# Nanobody substitutions against the Bacillaceae pathogenicity locus protein

Target, the pathogenicity locus protein from Bacillaceae (possibly one domain of it): MAVFQEAPSIGPSLAEKIVNDLEIYDLNTMKNKKGGELFDQLEKQLGVWTDPCVEDQIRCLIYYANNPQSRKRWFDFTQERKAYRIKYGYPDSRPAKAWYEINES

Starting nanobody, numbered sequentially like the target: QVQLVESGGGLVQPGGSLRLSCVASGFTDGFYMDNWFRQAPGKEREFVAGVSSGDGSTYYADSVKGRFTVSRDDAKNTVYLQMNSLKPEDTGVYYCKRQDSIDFSGLWGQGTQVTVSS

This is the structural model for those sequences.
């Protein structure tokens, strides 16, 4: 978890999910990942679809893993994500339940 | 630590309008979603509308689509809910919640009462 929190735009909650749900433990492994595929795996583990800007954070982390001096932030990857999703969509297995159906603290 | 304070509720006739505000005090690090929920007496709290802190994407419950608009003013750290064409079934306490976009946990405001009655 701590190694991912060194990256720009990565908070504790996402770092925890990368380790615990996606089973990625270091930046070297992250270098070869595809952002859209990781986000889809994350939503499968969450059981709901969530804010698409979370994918932008994942894409930012992958970029950082390949460019450790990068100061890019999650929002620098929004256009890339939008273009990807326009072209490829989301998987048919995407959770149907939305984050706003979760109202517990 | 973030604190959320709702305001703008009141008594309004059917067909009327209200604008709710949720002022966040304190700093929120990282990525989050700002949501409005409502609760009528004896009923479950239900989602109304939400907005991403990132790209500003908005989401609405079917029951309010076309009548309510959620928005943010980043300079004031404030989230708004513009409610038009109000109906008696919109009556309830309206809460804002700032949610972590990963685990959806967060703090609730204390609520503001909206009453739609003739």

All structures and substitution effects here are computational predictions, not measurements.

## 1. D100->H

Is D100->H predicted to bind more tightly than the starting design, more loosely, or the same?

Result: More tightly, and it is carried forward. In the binder's CDR3, aspartate only grazes target S13, while histidine grazes S13 and W99. Elsewhere, binder D29 gains packing on target P12 and hydrogen bonds to S13, and binder F104 loses its packing on target W99. The benefit may be indirect, since the histidine touches so little.

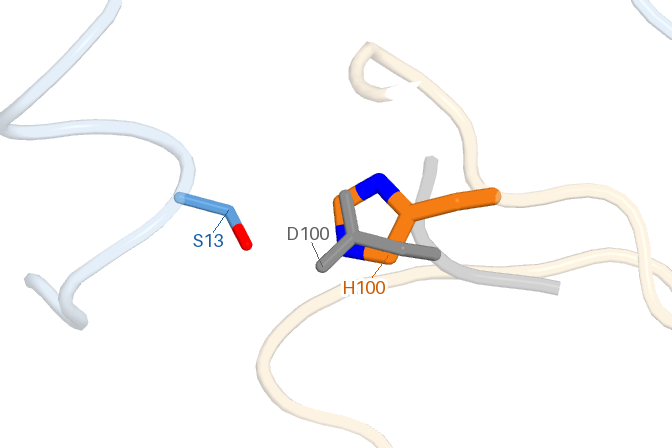
D100->H near target S13, with the old side chain gray, the new one orange and target residues blue. Here and below, any dashes link polar atoms that lie close in one sampled model; some don't hold up in repeat predictions, and the text doesn't count them.

## 2. F31->L/Y32->N/S52->A

Does F31->L/Y32->N/S52->A compromise predicted binding relative to the best design so far?

Result: No, it is a predicted improvement, and all three substitutions are kept. In CDR1, leucine packs on target C53, V54, Q57 and W74, as phenylalanine did, and position 32 trades a faint contact with target W99 for one with D51. In CDR2, alanine gives up serine's hydrogen bond to target D51.

The pose shifts: binder D29 loses its recent contacts, while binder M33, N35 and F37 engage target D51, W99 and Y100, respectively. No single substitution can be credited from this mutant.

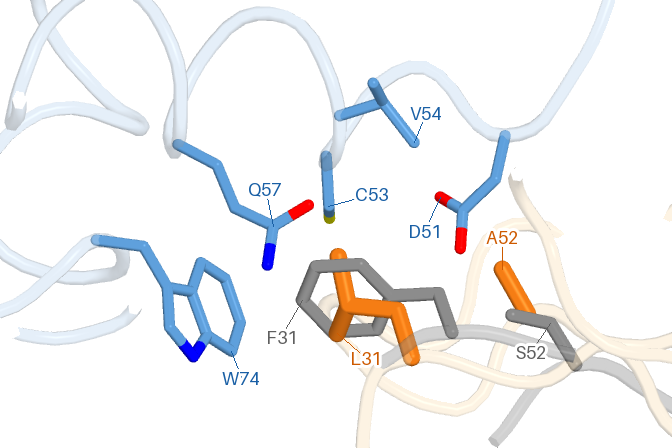
F31->L and S52->A with target D51, C53, V54, Q57 and W74.

## 3. L31->I/H100->D

Compared with the best design so far, does L31->I/H100->D have improved predicted binding?

Result: No, predicted binding declines sharply. Isoleucine keeps target C53, Q57 and W74 but misses V54, perhaps because it branches nearer the backbone than leucine. Aspartate grazes target S13 just as histidine did, though binder D103 stops packing there. The reversal at 100 undoes an earlier gain, so either substitution could contribute.

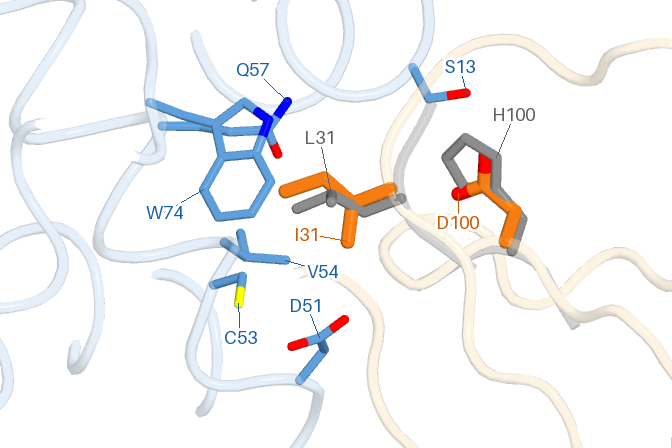
L31->I and H100->D with target S13, C53, V54, Q57 and W74.

## 4. M33->A/F104->T

Following M33->A/F104->T, how does modelled binding compare with the best design so far?

Result: It is far worse, and the complex cannot be placed reliably. Binder M33 in CDR1 lay against target D51 and W99, and binder F104 in CDR3 covered target L46, V48, T50, W99 and I102. Shrinking both probably leaves this largely nonpolar surface poorly filled, though their shares of the loss are unknown.

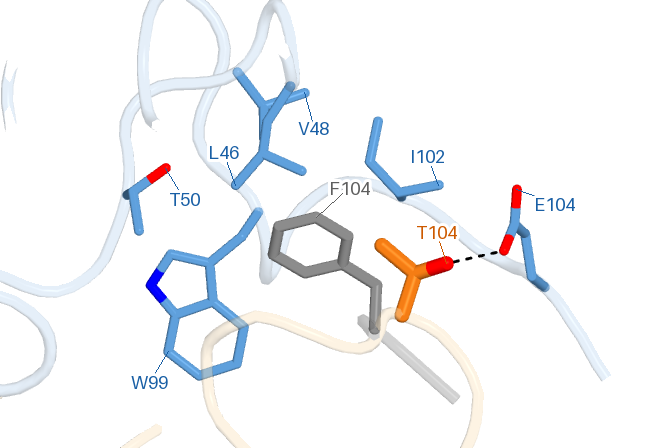
F104->T with target L46, V48, T50, W99 and I102.

## 5. Y59->F

Should Y59->F be considered a predicted gain-of-binding mutant?

Result: Yes, it gains predicted binding and becomes the best design so far. This CDR2 tyrosine packed on target W49 and W99; phenylalanine keeps both and adds P52. Binder framework residues F47 and W108 also gain packing on target W99 and S105, respectively. Removing the hydroxyl plausibly lets the ring settle better among the tryptophans and proline.

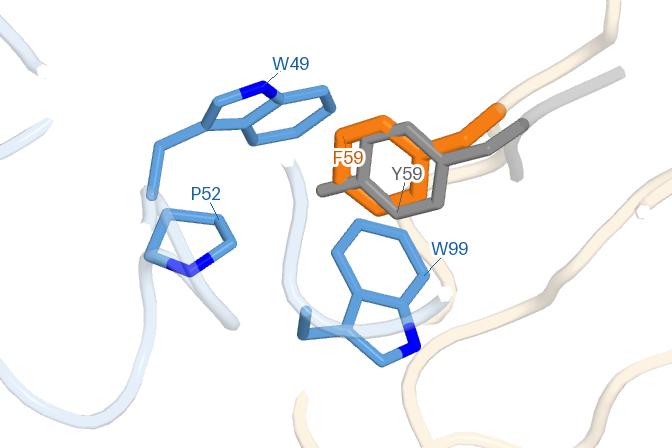
Y59->F with target W49, P52 and W99.

## 6. S57->K

What is the predicted verdict on S57->K: tighter, looser or the same binding?

Result: Much looser, with no dependable binding arrangement. The CDR2 serine only brushed target P52, so lost contacts do not explain the drop. A long, positively charged side chain may be hard to accommodate here.

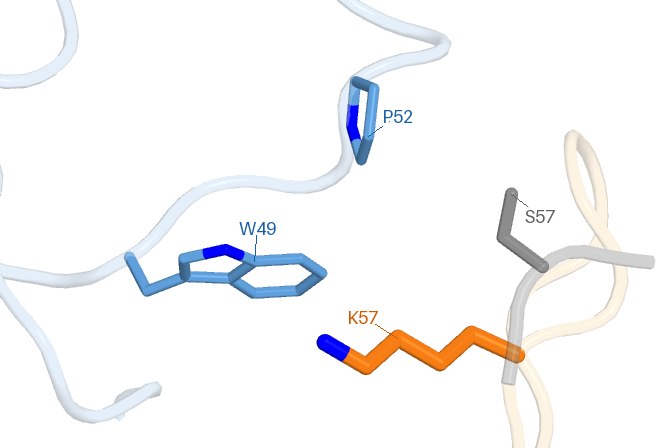
S57->K near target W49 and P52.

## 7. M33->H/F59->Y/S101->K

Is M33->H/F59->Y/S101->K expected to compromise binding?

Result: Yes, severely in the prediction, which yields no convincing complex. Histidine replaces the methionine lying on target D51 and W99, and tyrosine restores the less favored hydroxyl at 59. Binder S101 in CDR3 hydrogen-bonded to target D51 and, through the backbone, to T50. Lysine might complement D51 in charge yet be too long for serine's place, but the three effects cannot be separated.

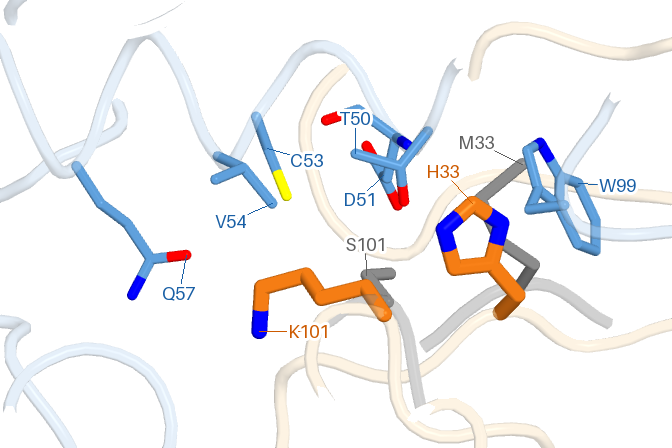
S101->K and M33->H with target T50, D51, V54 and W99.

## 8. K97->R/D103->S

Does K97->R/D103->S improve modelled binding over the best design so far?

Result: No, modelled binding declines. In CDR3, arginine adds a hydrogen bond to the backbone of target E104, where lysine had no consistent contact. Serine, however, loses aspartate's hydrogen bond to target S13 and merely skims S13 and E104. Binder N35 gains packing on target W99, while binder W108 leaves target S105. The losses may outweigh the additions, but neither substitution is tested alone.

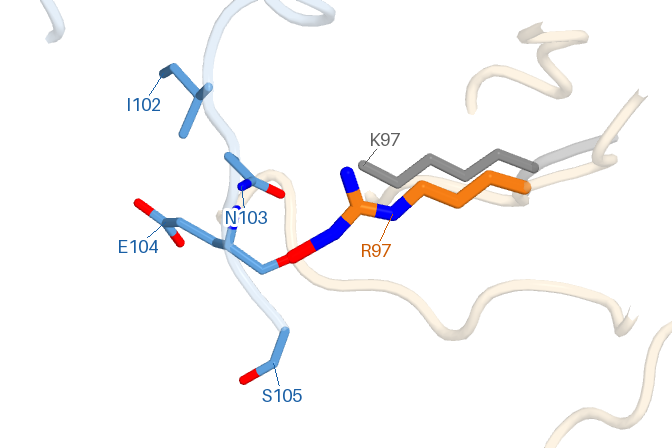
K97->R with target I102, N103, E104 and S105.

## 9. A52->S/F59->W

After A52->S/F59->W, how is the binder predicted to compare with the best design so far?

Result: It is predicted to bind better, and both substitutions are carried forward. Serine restores the hydrogen bond to target D51 that alanine's side chain cannot make. Tryptophan meets the same target W49, P52 and W99 as phenylalanine, with a broader ring. Either could account for the gain, which comes despite binder W108 losing its packing on target S105.

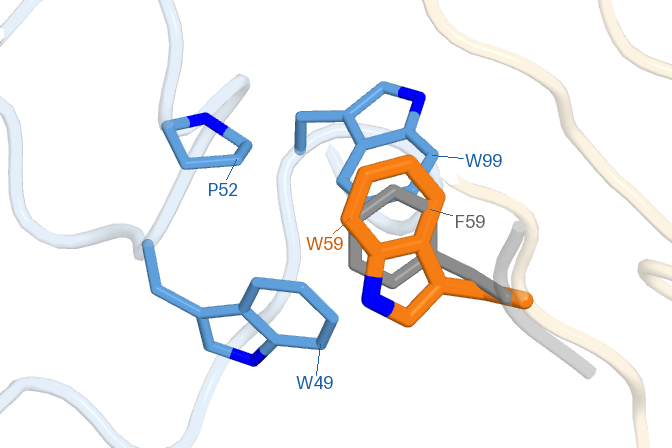
F59->W with target W49, P52 and W99.

## 10. D55->G

Does D55->G count as a gain-of-binding mutant in the prediction?

Result: No, it loses a great deal of predicted binding. This CDR2 aspartate formed salt bridges with target R81 and K82 and packed on C53; glycine makes no lasting contact. The pose moves, and binder F47, S52 and W59 lose contacts with target W99, D51 and P52, respectively. The salt bridges seem to anchor the loop, outweighing any repulsion from nearby target D51.

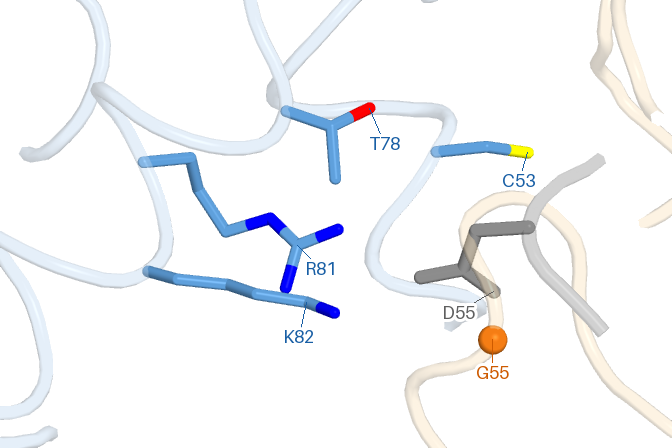
D55->G with target C53, T78, R81 and K82.

## 11. G54->L/Q99->E/S105->K

Is computed binding with G54->L/Q99->E/S105->K tighter, looser or the same?

Result: Far looser, with no trustworthy placement of the binder. All three original residues made only glancing contacts: CDR2 G54 with target C53 and W74, CDR3 Q99 with target W99, Y100 and I102, and CDR3 S105 with target E104. These do not explain the loss, though replacing glycine could strain or crowd the loop.

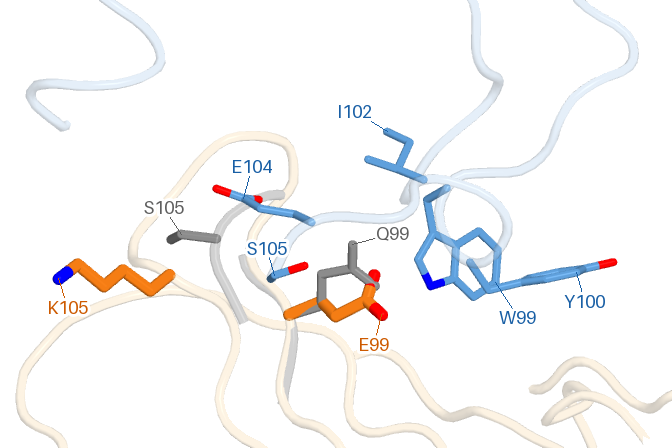
S105->K and Q99->E, laid onto the earlier design's pose, with target W99, Y100, I102 and E104.

## 12. S57->R/I102->V

Does S57->R/I102->V weaken predicted binding relative to the best design so far?

Result: Yes, it weakens predicted binding greatly. Arginine reaches target W49 but brings its positive charge near target R94. In CDR3, the shorter valine retains target S13, K17 and V54 but loses L14. The pose shifts, and although some new packing appears, binder D55 loses target C53 and its salt bridge to R81. Repulsion and an underfilled site are both plausible causes.

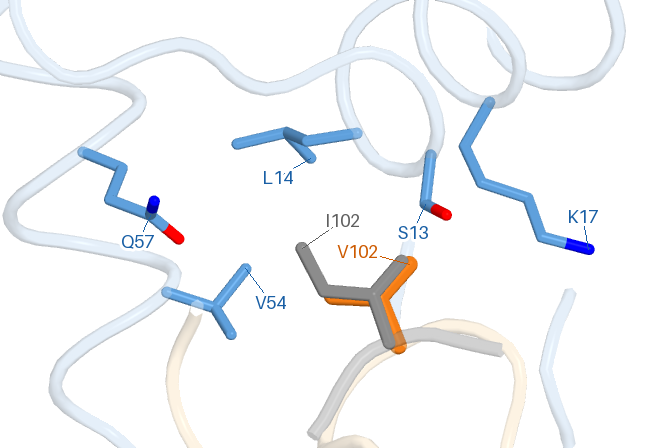
I102->V with target S13, L14, K17 and V54.

## 13. I102->F

Compared with the best design so far, is I102->F expected to improve binding?

Result: No, predicted binding falls steeply. Phenylalanine packs on target S13, L14 and V54 but loses K17. Binder D103 also loses its hydrogen bond to target S13, and binder D55 its salt bridge to K82. This helical site apparently suits isoleucine's size and shape, so extra hydrophobic bulk does not help.

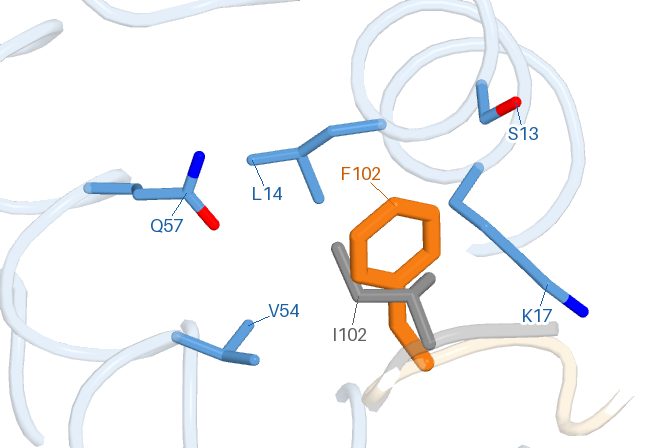
I102->F with target S13, L14, K17 and V54.

## 14. S57->T/S101->L

Following S57->T/S101->L, how does predicted binding compare with the best design so far?

Result: It is much worse. Threonine loses serine's light touch on target P52. Leucine keeps the backbone hydrogen bond to target T50 and packs on D51 and V54, but cannot replace serine's hydrogen bond to D51. Binder L31 loses target C53 and V54, and binder D55 its salt bridge to K82. The new leucine may displace L31, though threonine could also contribute.

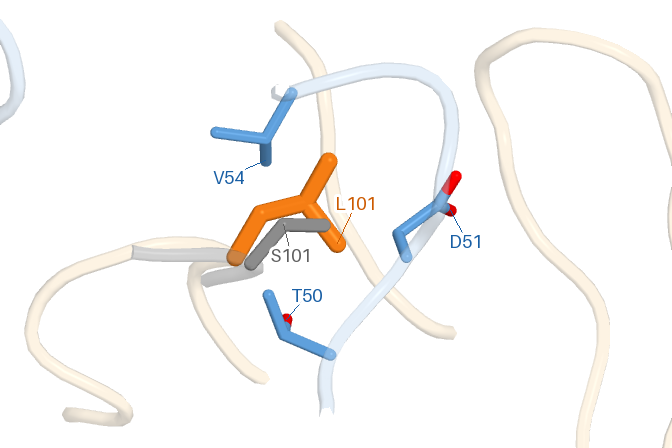
S101->L with target T50, D51 and V54.

## 15. L31->F

Should L31->F be expected to gain binding?

Result: No, the predicted loss is large. Phenylalanine holds target C53, Q57 and W74 but misses V54, as isoleucine did. It did reach V54 in an earlier design, so the fit probably depends on the surrounding pose. In this setting, the isolated substitution supports leucine over the aromatic ring.

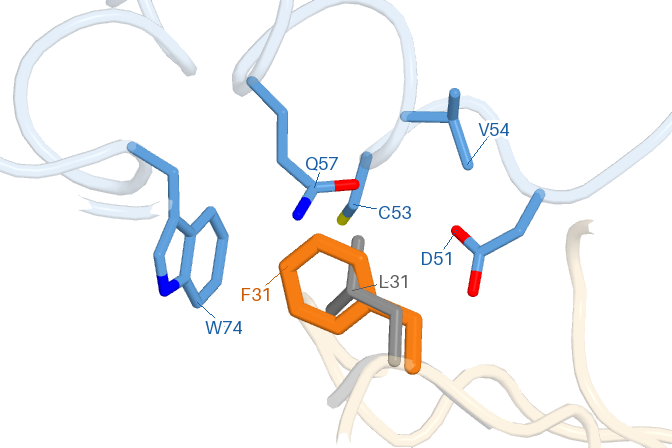
L31->F with target C53, V54, Q57 and W74.

## 16. D55->W

What verdict does the prediction give on D55->W: tighter, looser or the same binding?

Result: Much looser. Tryptophan only skims target K82, giving up both salt bridges and the packing on C53. Binder S53 picks up hydrogen bonds to target D51 and packing on C53, while binder S52 loses its bond to D51. Since tiny glycine and bulky tryptophan both fare badly, the missing negative charge is the likely common cause.

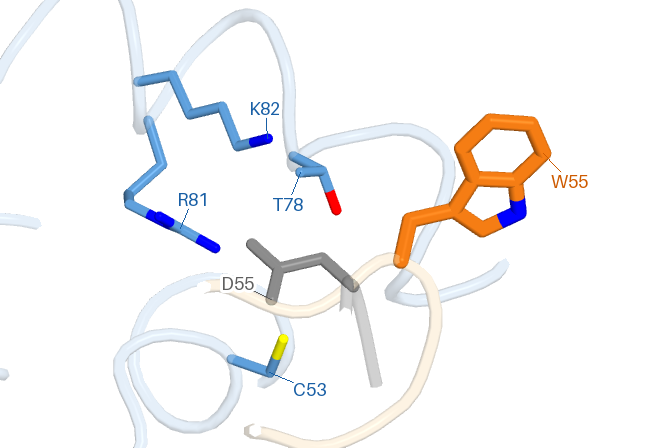
D55->W with target C53, T78, R81 and K82.

## 17. N32->T/S52->Y/G106->P

Does N32->T/S52->Y/G106->P compromise modelled binding?

Result: Yes, modelled binding suffers badly, and no reliable pose emerges. Binder N32 and G106 only brushed target D51 and E104, respectively, whereas binder S52 hydrogen-bonded to D51. Tyrosine may overfill a position where small serine and alanine both fit, and proline may restrict the CDR3 backbone. The mutant cannot single out a cause.

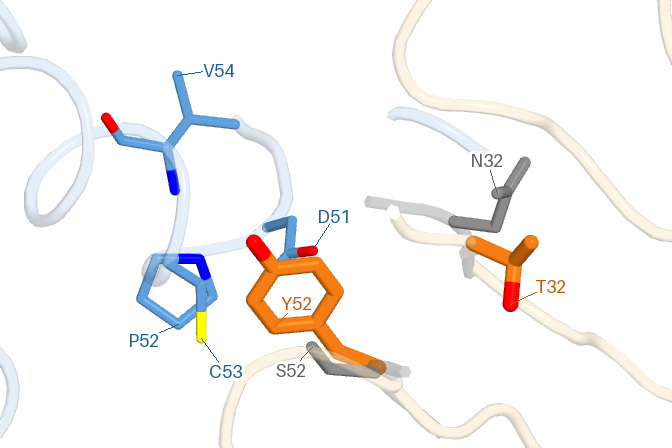
S52->Y and N32->T, laid onto the earlier design's pose, with target D51, P52, C53 and V54.

## 18. M33->F/D55->T/S105->N

Against the best design so far, does M33->F/D55->T/S105->N show improved predicted binding?

Result: No, predicted binding drops sharply, and the binder's position becomes uncertain. Phenylalanine replaces the flexible methionine on target D51 and W99, and asparagine replaces a serine that just grazed target E104. Neutral threonine cannot form salt bridges with target R81 and K82. That fits the earlier losses at 55, though the other substitutions may add to it.

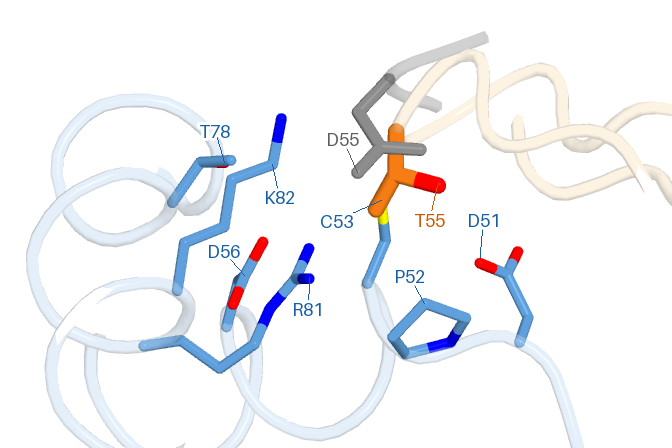
D55->T, laid onto the earlier design's pose, with target D51, C53, R81 and K82.

## The final design

The best design overall is mutant 9, which differs from the start by F31->L/Y32->N/Y59->W/D100->H. It is predicted to bind far better than the starting nanobody, with a confidently modelled interface.

Final sequence: QVQLVESGGGLVQPGGSLRLSCVASGFTDGLNMDNWFRQAPGKEREFVAGVSSGDGSTWYADSVKGRFTVSRDDAKNTVYLQMNSLKPEDTGVYYCKRQHSIDFSGLWGQGTQVTVSS

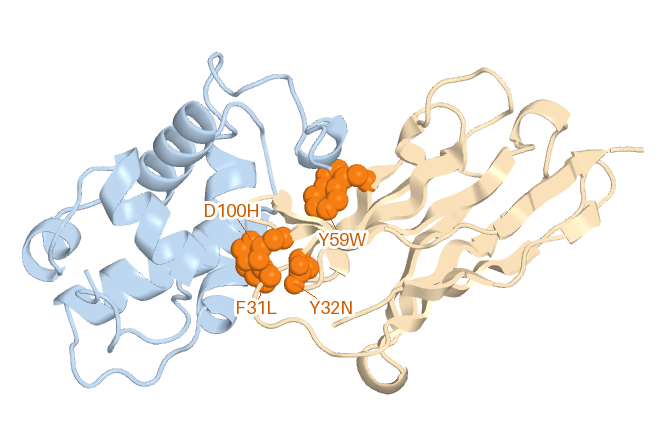
The whole final complex, with the target pale blue, the binder pale orange and side chains that differ from the start as orange spheres.

## What this target wants from a binder

The predictions favor hydrophobic side chains of well-matched shape. Binder L31 fits target C53, V54, Q57 and W74, and binder I102 fits target S13, L14, K17 and V54; phenylalanine is strongly disfavored at either position. Target W49, P52 and W99 suit an aromatic ring at binder position 59, with phenylalanine preferred to tyrosine and tryptophan present in the best design. Binder M33, F47 and F104 also pack around target W99, with F104 extending to target L46, V48, T50 and I102, although none is tested alone.

Among polar contacts, the clearest predicted preference is for aspartate at binder position 55, facing target R81 and K82. Small serines at binder positions 52 and 101 hydrogen-bond to target D51, while binder N35 bonds to target W99 and binder D103 to target S13. Histidine is favored over aspartate at binder position 100, despite little direct contact.

The predictions argue against removing the charge at 55 or placing a long positive side chain at 57. More tentatively, because the evidence comes from combined substitutions, they disfavor enlarging the serines at 52 and 101, replacing M33 or shrinking F104.